Binding a discoidin domain with an antibody Fv

A protein surface that mixes charged, aromatic and aliphatic side chains poses a chemical problem. A binder has to cover the greasy parts while replacing the water it strips from the polar ones. The site studied here was such a surface, made largely of loops, on a discoidin domain-containing protein from Actinomycetes.

Target sequence: MTHTQAPTALTLDIALGEPRQISRVDLHTLDTERYPASSVGLRDWDVQARVDGQWRTVAQVRGNTAGMARSDFAPVTADAVRVSALASNGANDYTRIIEIEVRP

Starting antibody Fv: VH: DVQLQESGPGLVKPSQSLSLTCTVTGYSITSENFLNWIRQFPGNKLEWMGYISNDGRTSYNPSLKSRISITRDTSKNQFFLQLNSVTTEDTATYYCAIEFIFPSYWGQGTLVTVSA VL: DIVLTQSPTIMSVSPGEKVTLTCSASSSVGKLDLYWYQQKPGSSPKVWIYSTSNLMSGVPARFSGSGSGTSYSLTISSMEAEDAASYFCLQPSSKSLTFGGGTKLELK

Computed backbone of the complex, before any changes:
Amino acid sequence: MTHTQAPTALTLDIALGEPRQISRVDLHTLDTERYPASSVGLRDWDVQARVDGQWRTVAQVRGNTAGMARSDFAPVTADAVRVSALASNGANDYTRIIEIEVRP
Amino acid sequence: DVQLQESGPGLVKPSQSLSLTCTVTGYSITSENFLNWIRQFPGNKLEWMGYISNDGRTSYNPSLKSRISITRDTSKNQFFLQLNSVTTEDTATYYCAIEFIFPSYWGQGTLVTVSA
Amino acid sequence: DIVLTQSPTIMSVSPGEKVTLTCSASSSVGKLDLYWYQQKPGSSPKVWIYSTSNLMSGVPARFSGSGSGTSYSLTISSMEAEDAASYFCLQPSSKSLTFGGGTKLELK
């Protein structure tokens, strides 16, 4: 997924194609020497999986200051993943997601 | 619309100080950003000089650190460059720029010639 | 800080020819941290390609960007007169903003 910079309270949906078993989502937020994650990165978000047409929350991240946050959860068979961005560390209401990885 | 305009003397004598003003309209300089000075030499090369952040912190190119000062006046929505002890090698077009991840809004640039 | 090297300094290209401009970094740069600027005479630089391969709005589809690690390129599939300009790469990830030395692209 390409870099996203948008107002906070953004939802991003990732279609997996066919339903597949997943148990891990990694979110990468902006984290460079010039732009540390603790200053500008995504702080709070929910991870949801679409299982049999219904969205289920599988992870919640609160207070993140790292450039990458790993979310592990009980395996589900899903055809989509949703990240609901709730807050950033920055002073402005901007969401800075670099990449979302969905893993079995 | 966001606009930036550089102003200041176009001619400075060696050993004196170069002082420039960036006037910003359509955007508050207290927003989350870096307010940059960037110069372009004869021959086209661009050099980042430094920034002042929205909360007043500064960061400077190490090659200029002993000679440069960047300040701002939030009430006038302006920020400033001072470069001390100039030589003819400081002759360049000086740009101010607003950076949000990358420099996206630039002024027109102002040519400053350092000559005896 | 990272040094970005662009060569050649000047490149002359006939209309319709494919153009490839290169940007080499002294150490690895993430794909999301490499930008290209276009500058025409008398104007300030403009962001042309962001995060290696994404065209800014209004940039013709004949432009593309690619690369990873220490090697990045901007390609024009078929040179047009309006593409004559200087092109600079940039990385904004270290404490300093680092620009490449630029390539002036001229129409032959």

All structures and changes in binding came from computation, and none from measurement. Residues are numbered sequentially along each chain, not by an antibody scheme. At each step, a script applied mutations to the best design so far, the incumbent.

In the starting model, heavy Phe34, heavy Tyr51 and light Leu97 lay against target Arg34. Heavy Glu99 formed a salt bridge with that arginine and a hydrogen bond to target Tyr35. Farther out, heavy Glu32 reached target Ala91, and light Leu32 met target His3 and Ile98.

1. For the Fv in complex with the target, light Leu97→Gln was predicted to be an affinity-reducing change. The leucine, in CDR-L3, had rested against target Arg34, and the variant could not be placed reliably. Arginine has a hydrocarbon stem beneath its charged tip, and a polar amide may have made a poorer neighbour for it than leucine did.

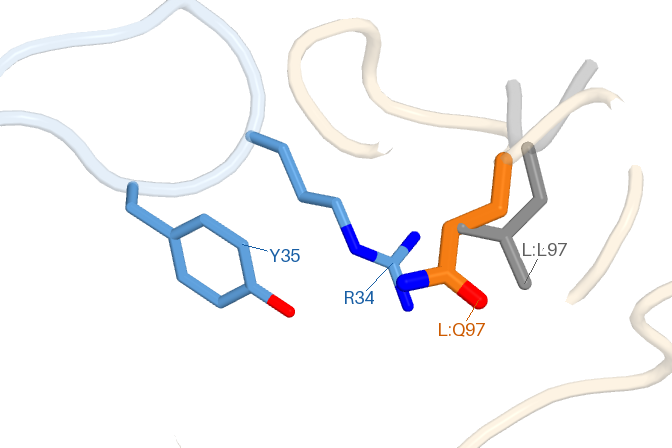
Light Leu97→Gln beside target Arg34 and Tyr35, with the old side chain gray, the new one orange and the target's residues blue. Only one of the repeated predictions is pictured each time, with dashes for its possible hydrogen bonds; the text goes by what most predictions agree on, which may be fewer bonds.

2. Predicted affinity for the heavy Phe34→Trp variant went down. This CDR-H1 phenylalanine had lain against target Arg34 and Tyr35, whereas tryptophan left the binding geometry uncertain. Both residues are aromatic, so the larger indole probably fitted the available space less well.

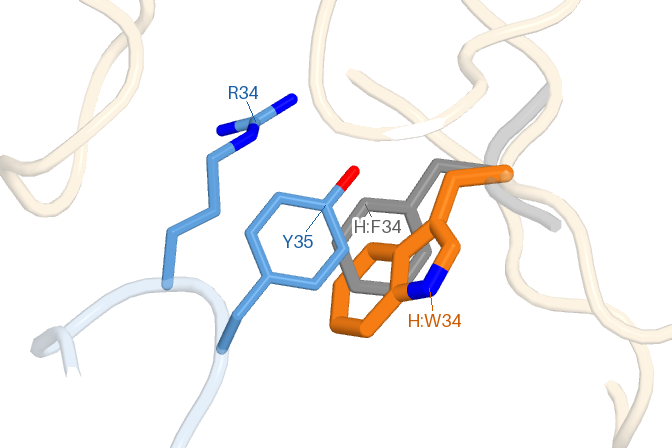
Heavy Phe34→Trp, laid onto the earlier design's pose, with target Arg34 and Tyr35.

3. Variant heavy Phe34→Tyr + light Pro92→Leu behaved in the model as an improved binder and became the incumbent. Tyrosine kept the ring against target Arg34 and Tyr35, while the CDR-L3 leucine packed against the arginine that proline had only grazed. Elsewhere, heavy Ile101 reached target Leu30 and light Tyr50 bonded to the backbone of target His3, although heavy Asn36 and light Ser93 lost hydrogen bonds to target Arg34. Closer packing around the arginine may have helped, but neither mutation was tested alone.

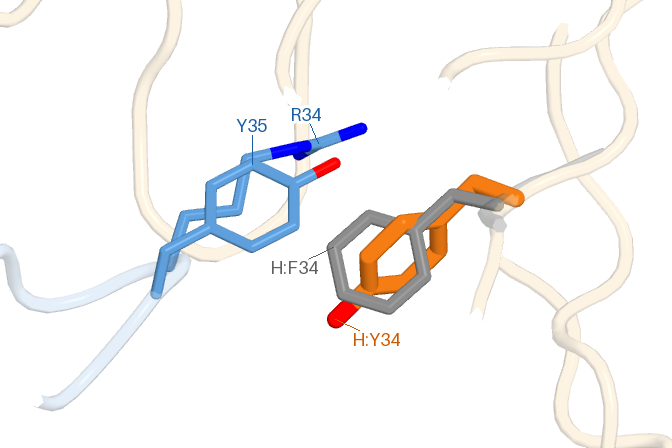
Heavy Phe34→Tyr with target Arg34 and Tyr35.

4. Light Leu32→Lys + light Leu92→Asp was a strongly affinity-reducing change in the prediction. Light Leu32, in CDR-L1, had covered target Met1, Thr32 and Ile98, and light Leu92 had flanked target Arg34. No dependable complex emerged. Burying a charge costs hydration energy, which even an aspartate near an arginine may not have recovered.

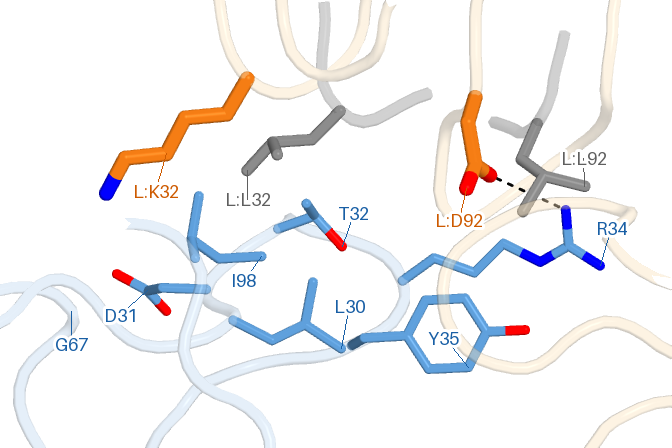
Light Leu32→Lys + light Leu92→Asp, with target residues including Leu30, Thr32, Arg34, Tyr35 and Ile98.

5. Predicted affinity for the light Ser51→Gln variant went up, and it replaced the incumbent. Like serine, the CDR-L2 glutamine touched target His3 and hydrogen-bonded to it. Neighbouring light-chain contacts with target Met1, Thr2 and the His3 backbone disappeared. An amide is a reasonable partner for histidine, but the contacts did not explain the gain.

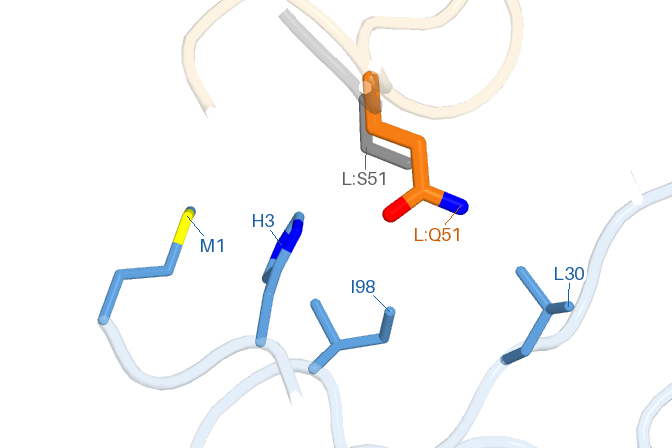
Light Ser51→Gln with target Met1, His3, Leu30 and Ile98.

6. Variant heavy Tyr34→Gln + light Ser93→Asp + light Leu97→Trp was modelled as a severely compromised binder. All three positions had bordered target Arg34, with light Ser93 bonding to it through its backbone. The variant had no trustworthy placement. Removing a ring, adding a charge and adding bulk could each have disturbed this enclosure.

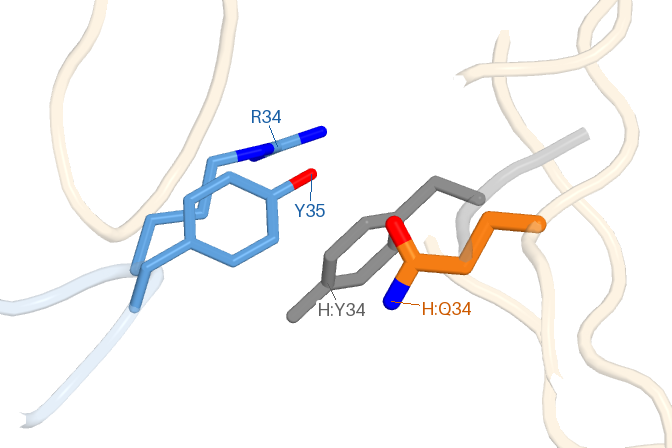
Heavy Tyr34→Gln, laid onto the earlier design's pose, with target Arg34 and Tyr35.

7. Light Asn54→Arg + light Leu92→Phe + light Ser94→Pro was computed to reduce affinity greatly. The original residues had, respectively, hydrogen-bonded to target His3, packed against target Arg34 and touched target Glu33. The new arrangement was unresolved. Proline restricts the backbone and phenylalanine needs more room than leucine, so distortion of CDR-L3 was one possible cause.

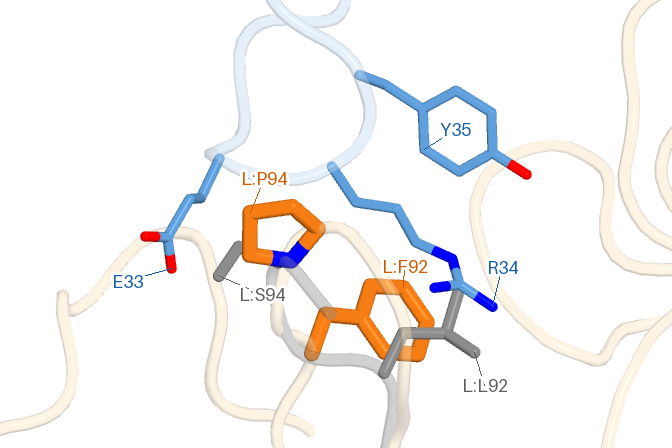
Light Ser94→Pro + light Leu92→Phe with target Glu33, Arg34 and Tyr35.

8. Predicted affinity for heavy Glu32→Gly + light Tyr50→Arg fell sharply. The glutamate had lain against target Gly90 and Ala91 and bonded to the latter's backbone, while the framework tyrosine had only brushed target His3. The model could not settle on a complex. Glycine offers no side chain for packing or bonding, though the added positive charge may also have mattered.

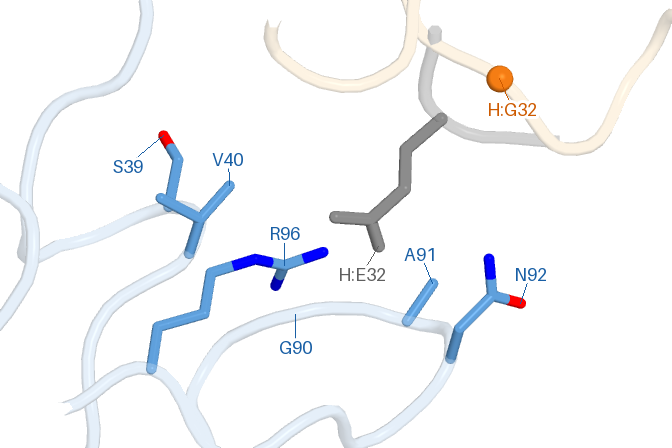
Heavy Glu32→Gly, laid onto the earlier design's pose, with target residues including Gly90, Ala91 and Asn92.

9. Variant heavy Tyr51→Phe + heavy Glu99→Tyr behaved as a much weaker predicted binder, with no reliable binding geometry. The CDR-H2 mutation removed only a hydroxyl from a ring beside target Arg34. The CDR-H3 mutation removed the carboxylate that had paired with that arginine and bonded to target Tyr35. This was chemically the likelier cause, although it was not isolated.

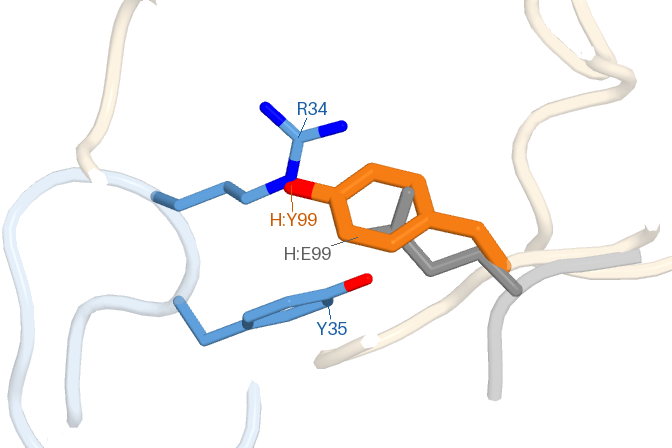
Heavy Glu99→Tyr, laid onto the earlier design's pose, with target Arg34 and Tyr35.

10. Heavy Glu32→Met + heavy Tyr34→Glu + heavy Glu99→Trp + light Gln51→Ser was predicted to be a strongly affinity-reducing change. It removed the side chain bonded to target Ala91, the ring against target Arg34 and Tyr35, and the salt-bridging acid, and it undid step 5. The complex could not be modelled with confidence. A new glutamate at heavy 34 apparently could not make up for these losses.

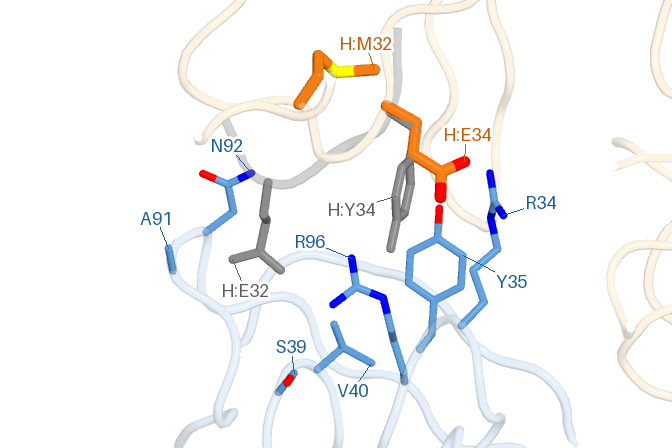
Heavy Glu32→Met + heavy Tyr34→Glu, laid onto the earlier design's pose, with target residues including Arg34, Tyr35 and Ala91.

11. Predicted affinity for light Asp33→Gln + light Tyr50→Ser + light Lys95→Glu dropped steeply. The aspartate had rested on target Thr32, while the tyrosine and lysine had only skimmed target His3 and Arg34. These modest contacts did not explain why the variant's placement became uncertain. The acid introduced near target Glu33 may have been repelled.

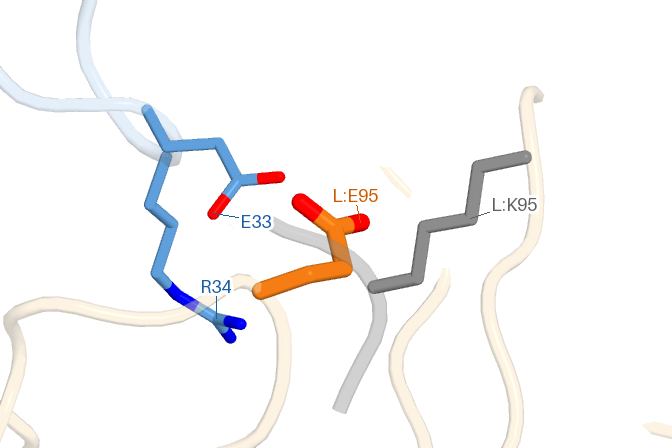
Light Lys95→Glu with target Glu33 and Arg34.

12. Variant light Asp33→Glu behaved in the model as a compromised binder. Glutamate still touched target Thr32, but light Ser96 lost its backbone hydrogen bond to target Arg34. Since the charge was unchanged, the extra methylene may have nudged the neighbouring loop out of position.

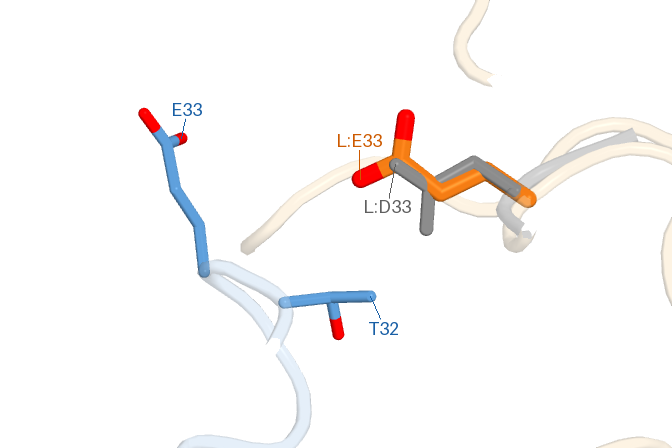
Light Asp33→Glu with target Thr32 and Glu33.

13. Heavy Tyr51→Leu + heavy Phe100→Ile + light Gln51→Ile + light Asn54→Arg was predicted to be affinity-enhancing and became the incumbent. Heavy Leu51 held target Arg34 more loosely than tyrosine had. Heavy Ile100 brushed target Gln5, Tyr35, Tyr94 and Arg96, where phenylalanine had grazed only Gln5. Both light positions gave up hydrogen bonds to target His3 and turned toward target Ile98, the isoleucine touching it lightly and the arginine bonding to its backbone. No single mutation could be credited, but the bonds to the histidine were evidently dispensable. Light Arg54, also present in step 7, was tolerated in this company.

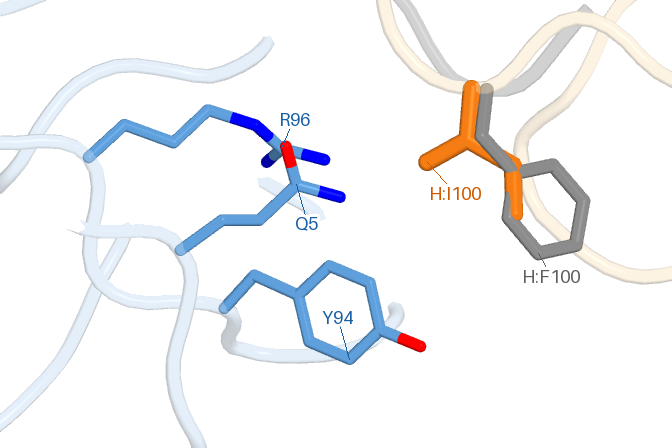
Heavy Phe100→Ile with target Gln5, Tyr94 and Arg96.

14. Predicted affinity for heavy Leu51→Glu + heavy Glu99→Gly + light Leu92→Phe + light Ser94→Arg went down by a wide margin, and no credible complex was obtained. The first three positions had bordered target Arg34, and the last had touched target Glu33. As in step 10, the salt-bridging glutamate was removed and another appeared nearby. The outcome suggested that the acid's exact position mattered, though the light mutations could have contributed.

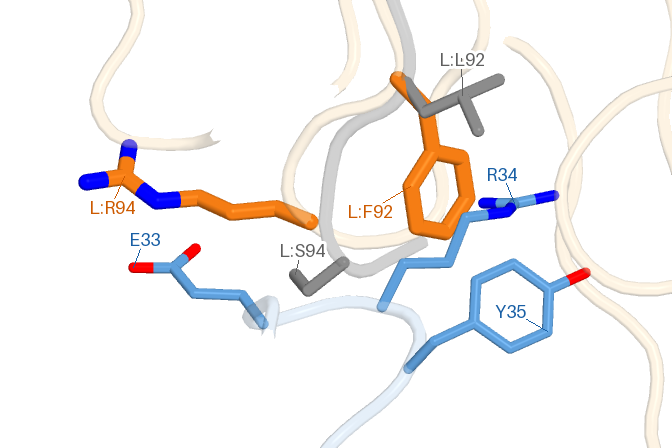
Light Leu92→Phe + light Ser94→Arg, laid onto the earlier design's pose, with target Glu33, Arg34 and Tyr35.

15. Variant heavy Glu32→Leu + heavy Tyr34→Trp + heavy Ile101→Glu + light Leu92→Met was modelled as a badly compromised binder. Heavy Leu32 stayed against target Gly90 and Ala91 but exchanged the bond to Ala91 for a backbone bond to target Asn92. The tryptophan only grazed target Arg34 and Tyr35, while the methionine packed against both. Heavy Glu101 gained a salt bridge with target Arg96 and a hydrogen bond to target Gln5, but lost isoleucine's packing and backbone bond with target Tyr35. Light Ser96 also released target Arg34. The new polar pairings apparently did not repay the looser hold on the central loop.

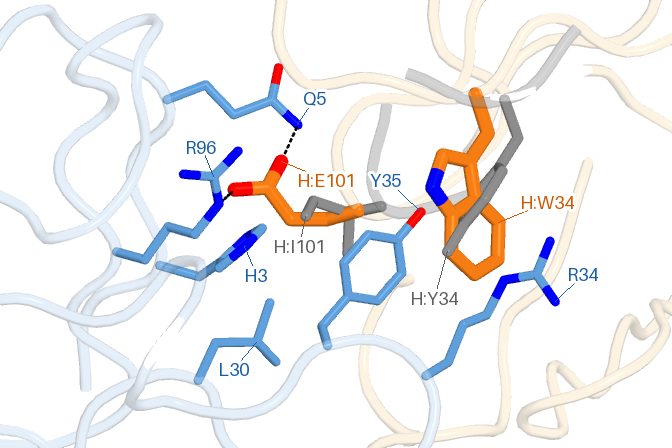
Heavy Ile101→Glu + heavy Tyr34→Trp, with target residues including Gln5, Leu30, Arg34, Tyr35 and Arg96.

16. Light Leu34→Met was computed to be a roughly affinity-neutral change, and the incumbent stayed. Neither side chain at this CDR-L1 position made lasting contact with the target, so a swap between similar hydrophobic residues probably altered little.

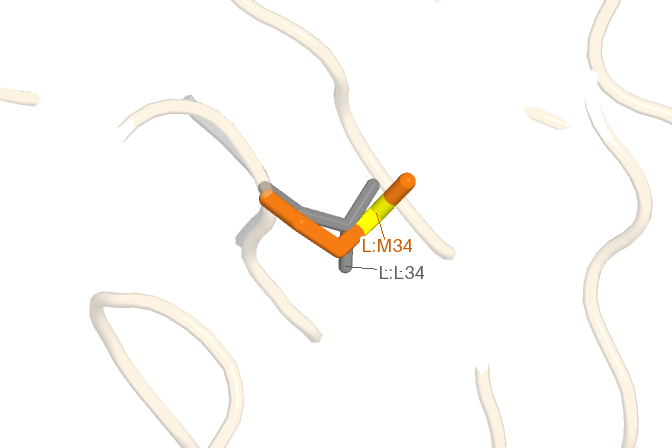
Light Leu34→Met, with no target residue close enough to be drawn.

17. Predicted affinity for heavy Leu51→Tyr + heavy Ile101→Val + heavy Pro103→Ser went up, making it the incumbent. The restored tyrosine packed against target Arg34. Valine kept contact with target Tyr35 and Arg96, while heavy Phe102 took over contact with target Leu30, and the backbone bond to target Tyr35 passed to heavy Ile100. Heavy Tyr34 gained a hydrogen bond to the backbone of target Arg34. Position 103 had no persistent target contact before or after, but releasing the proline may have helped CDR-H3 resettle. The three contributions could not be separated.

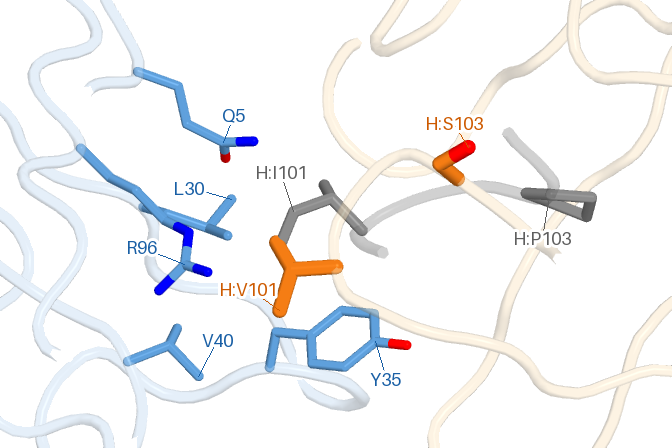
Heavy Ile101→Val + heavy Pro103→Ser with target Gln5, Leu30, Tyr35, Val40 and Arg96.

18. Variant light Leu92→Ala + light Ser93→Arg + light Ser94→Met + light Leu97→Met behaved as a far poorer predicted binder. Alanine scarcely reached target Arg34, although light Met97 packed against it more closely than leucine had. Position 93 kept its backbone bond to that arginine, and position 94 still touched target Glu33. Light Asp33 lost target Thr32, and the backbone bond to target Tyr35 returned to heavy 101. Lost packing and a positive charge near target Arg34 may have hurt, but the contacts only partly explained so large a decline.

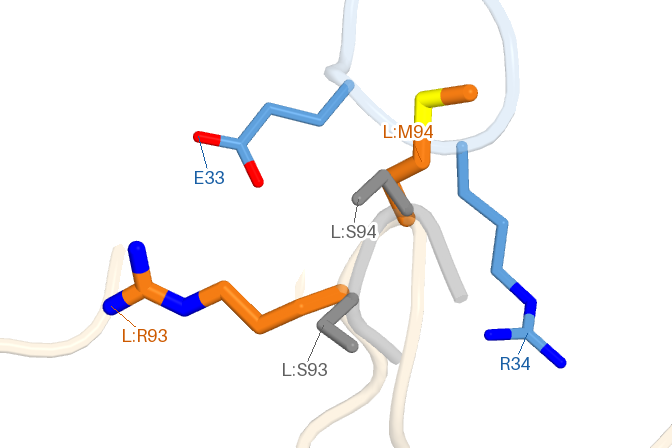
Light Ser94→Met + light Ser93→Arg with target Glu33 and Arg34.

The best design was that of step 17, with a confidently modelled interface and far better predicted binding than the start. It carried heavy Phe34→Tyr + Phe100→Ile + Ile101→Val + Pro103→Ser and light Ser51→Ile + Asn54→Arg + Pro92→Leu.

Final sequence: VH: DVQLQESGPGLVKPSQSLSLTCTVTGYSITSENYLNWIRQFPGNKLEWMGYISNDGRTSYNPSLKSRISITRDTSKNQFFLQLNSVTTEDTATYYCAIEIVFSSYWGQGTLVTVSA VL: DIVLTQSPTIMSVSPGEKVTLTCSASSSVGKLDLYWYQQKPGSSPKVWIYITSRLMSGVPARFSGSGSGTSYSLTISSMEAEDAASYFCLQLSSKSLTFGGGTKLELK

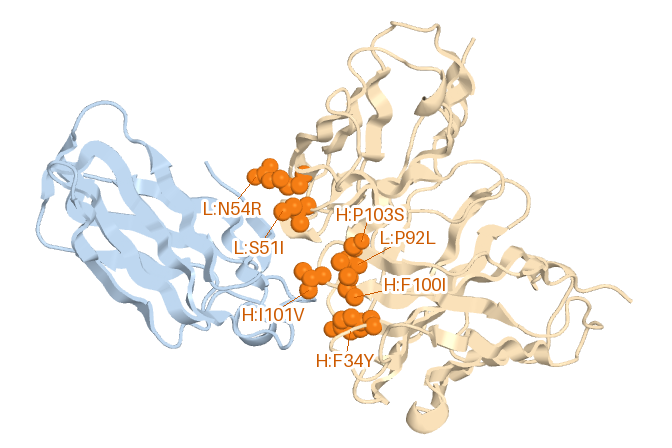
The whole final complex, with the target pale blue, the binder pale orange and side chains that differ from the start as orange spheres.

The predictions favored a binder built around target Arg34 and Tyr35. That meant glutamate at heavy 99 for the salt bridge and hydrogen bond, tyrosines at heavy 34 and 51 and leucine at light 92 for packing, and serines at light 93 and 96 bonding through their backbones. They also favored hydrophobic residues at heavy 100 to 102 along target Tyr35, Leu30 and Arg96, and leucine at light 32 over target Thr32 and Ile98. Heavy Glu32 supplied a bond to the backbone of target Ala91, while target His3 did not need a hydrogen-bonding partner.

The clearest things to avoid, each predicted to weaken binding on its own, were tryptophan at heavy 34, glutamine at light 97 and glutamate at light 33. On the less direct evidence of combined mutations, the predictions also disfavored replacing heavy Glu99, putting charges in place of the hydrophobic residues at light 32, light 92 or heavy 101, and rewriting several CDR-L3 positions at once.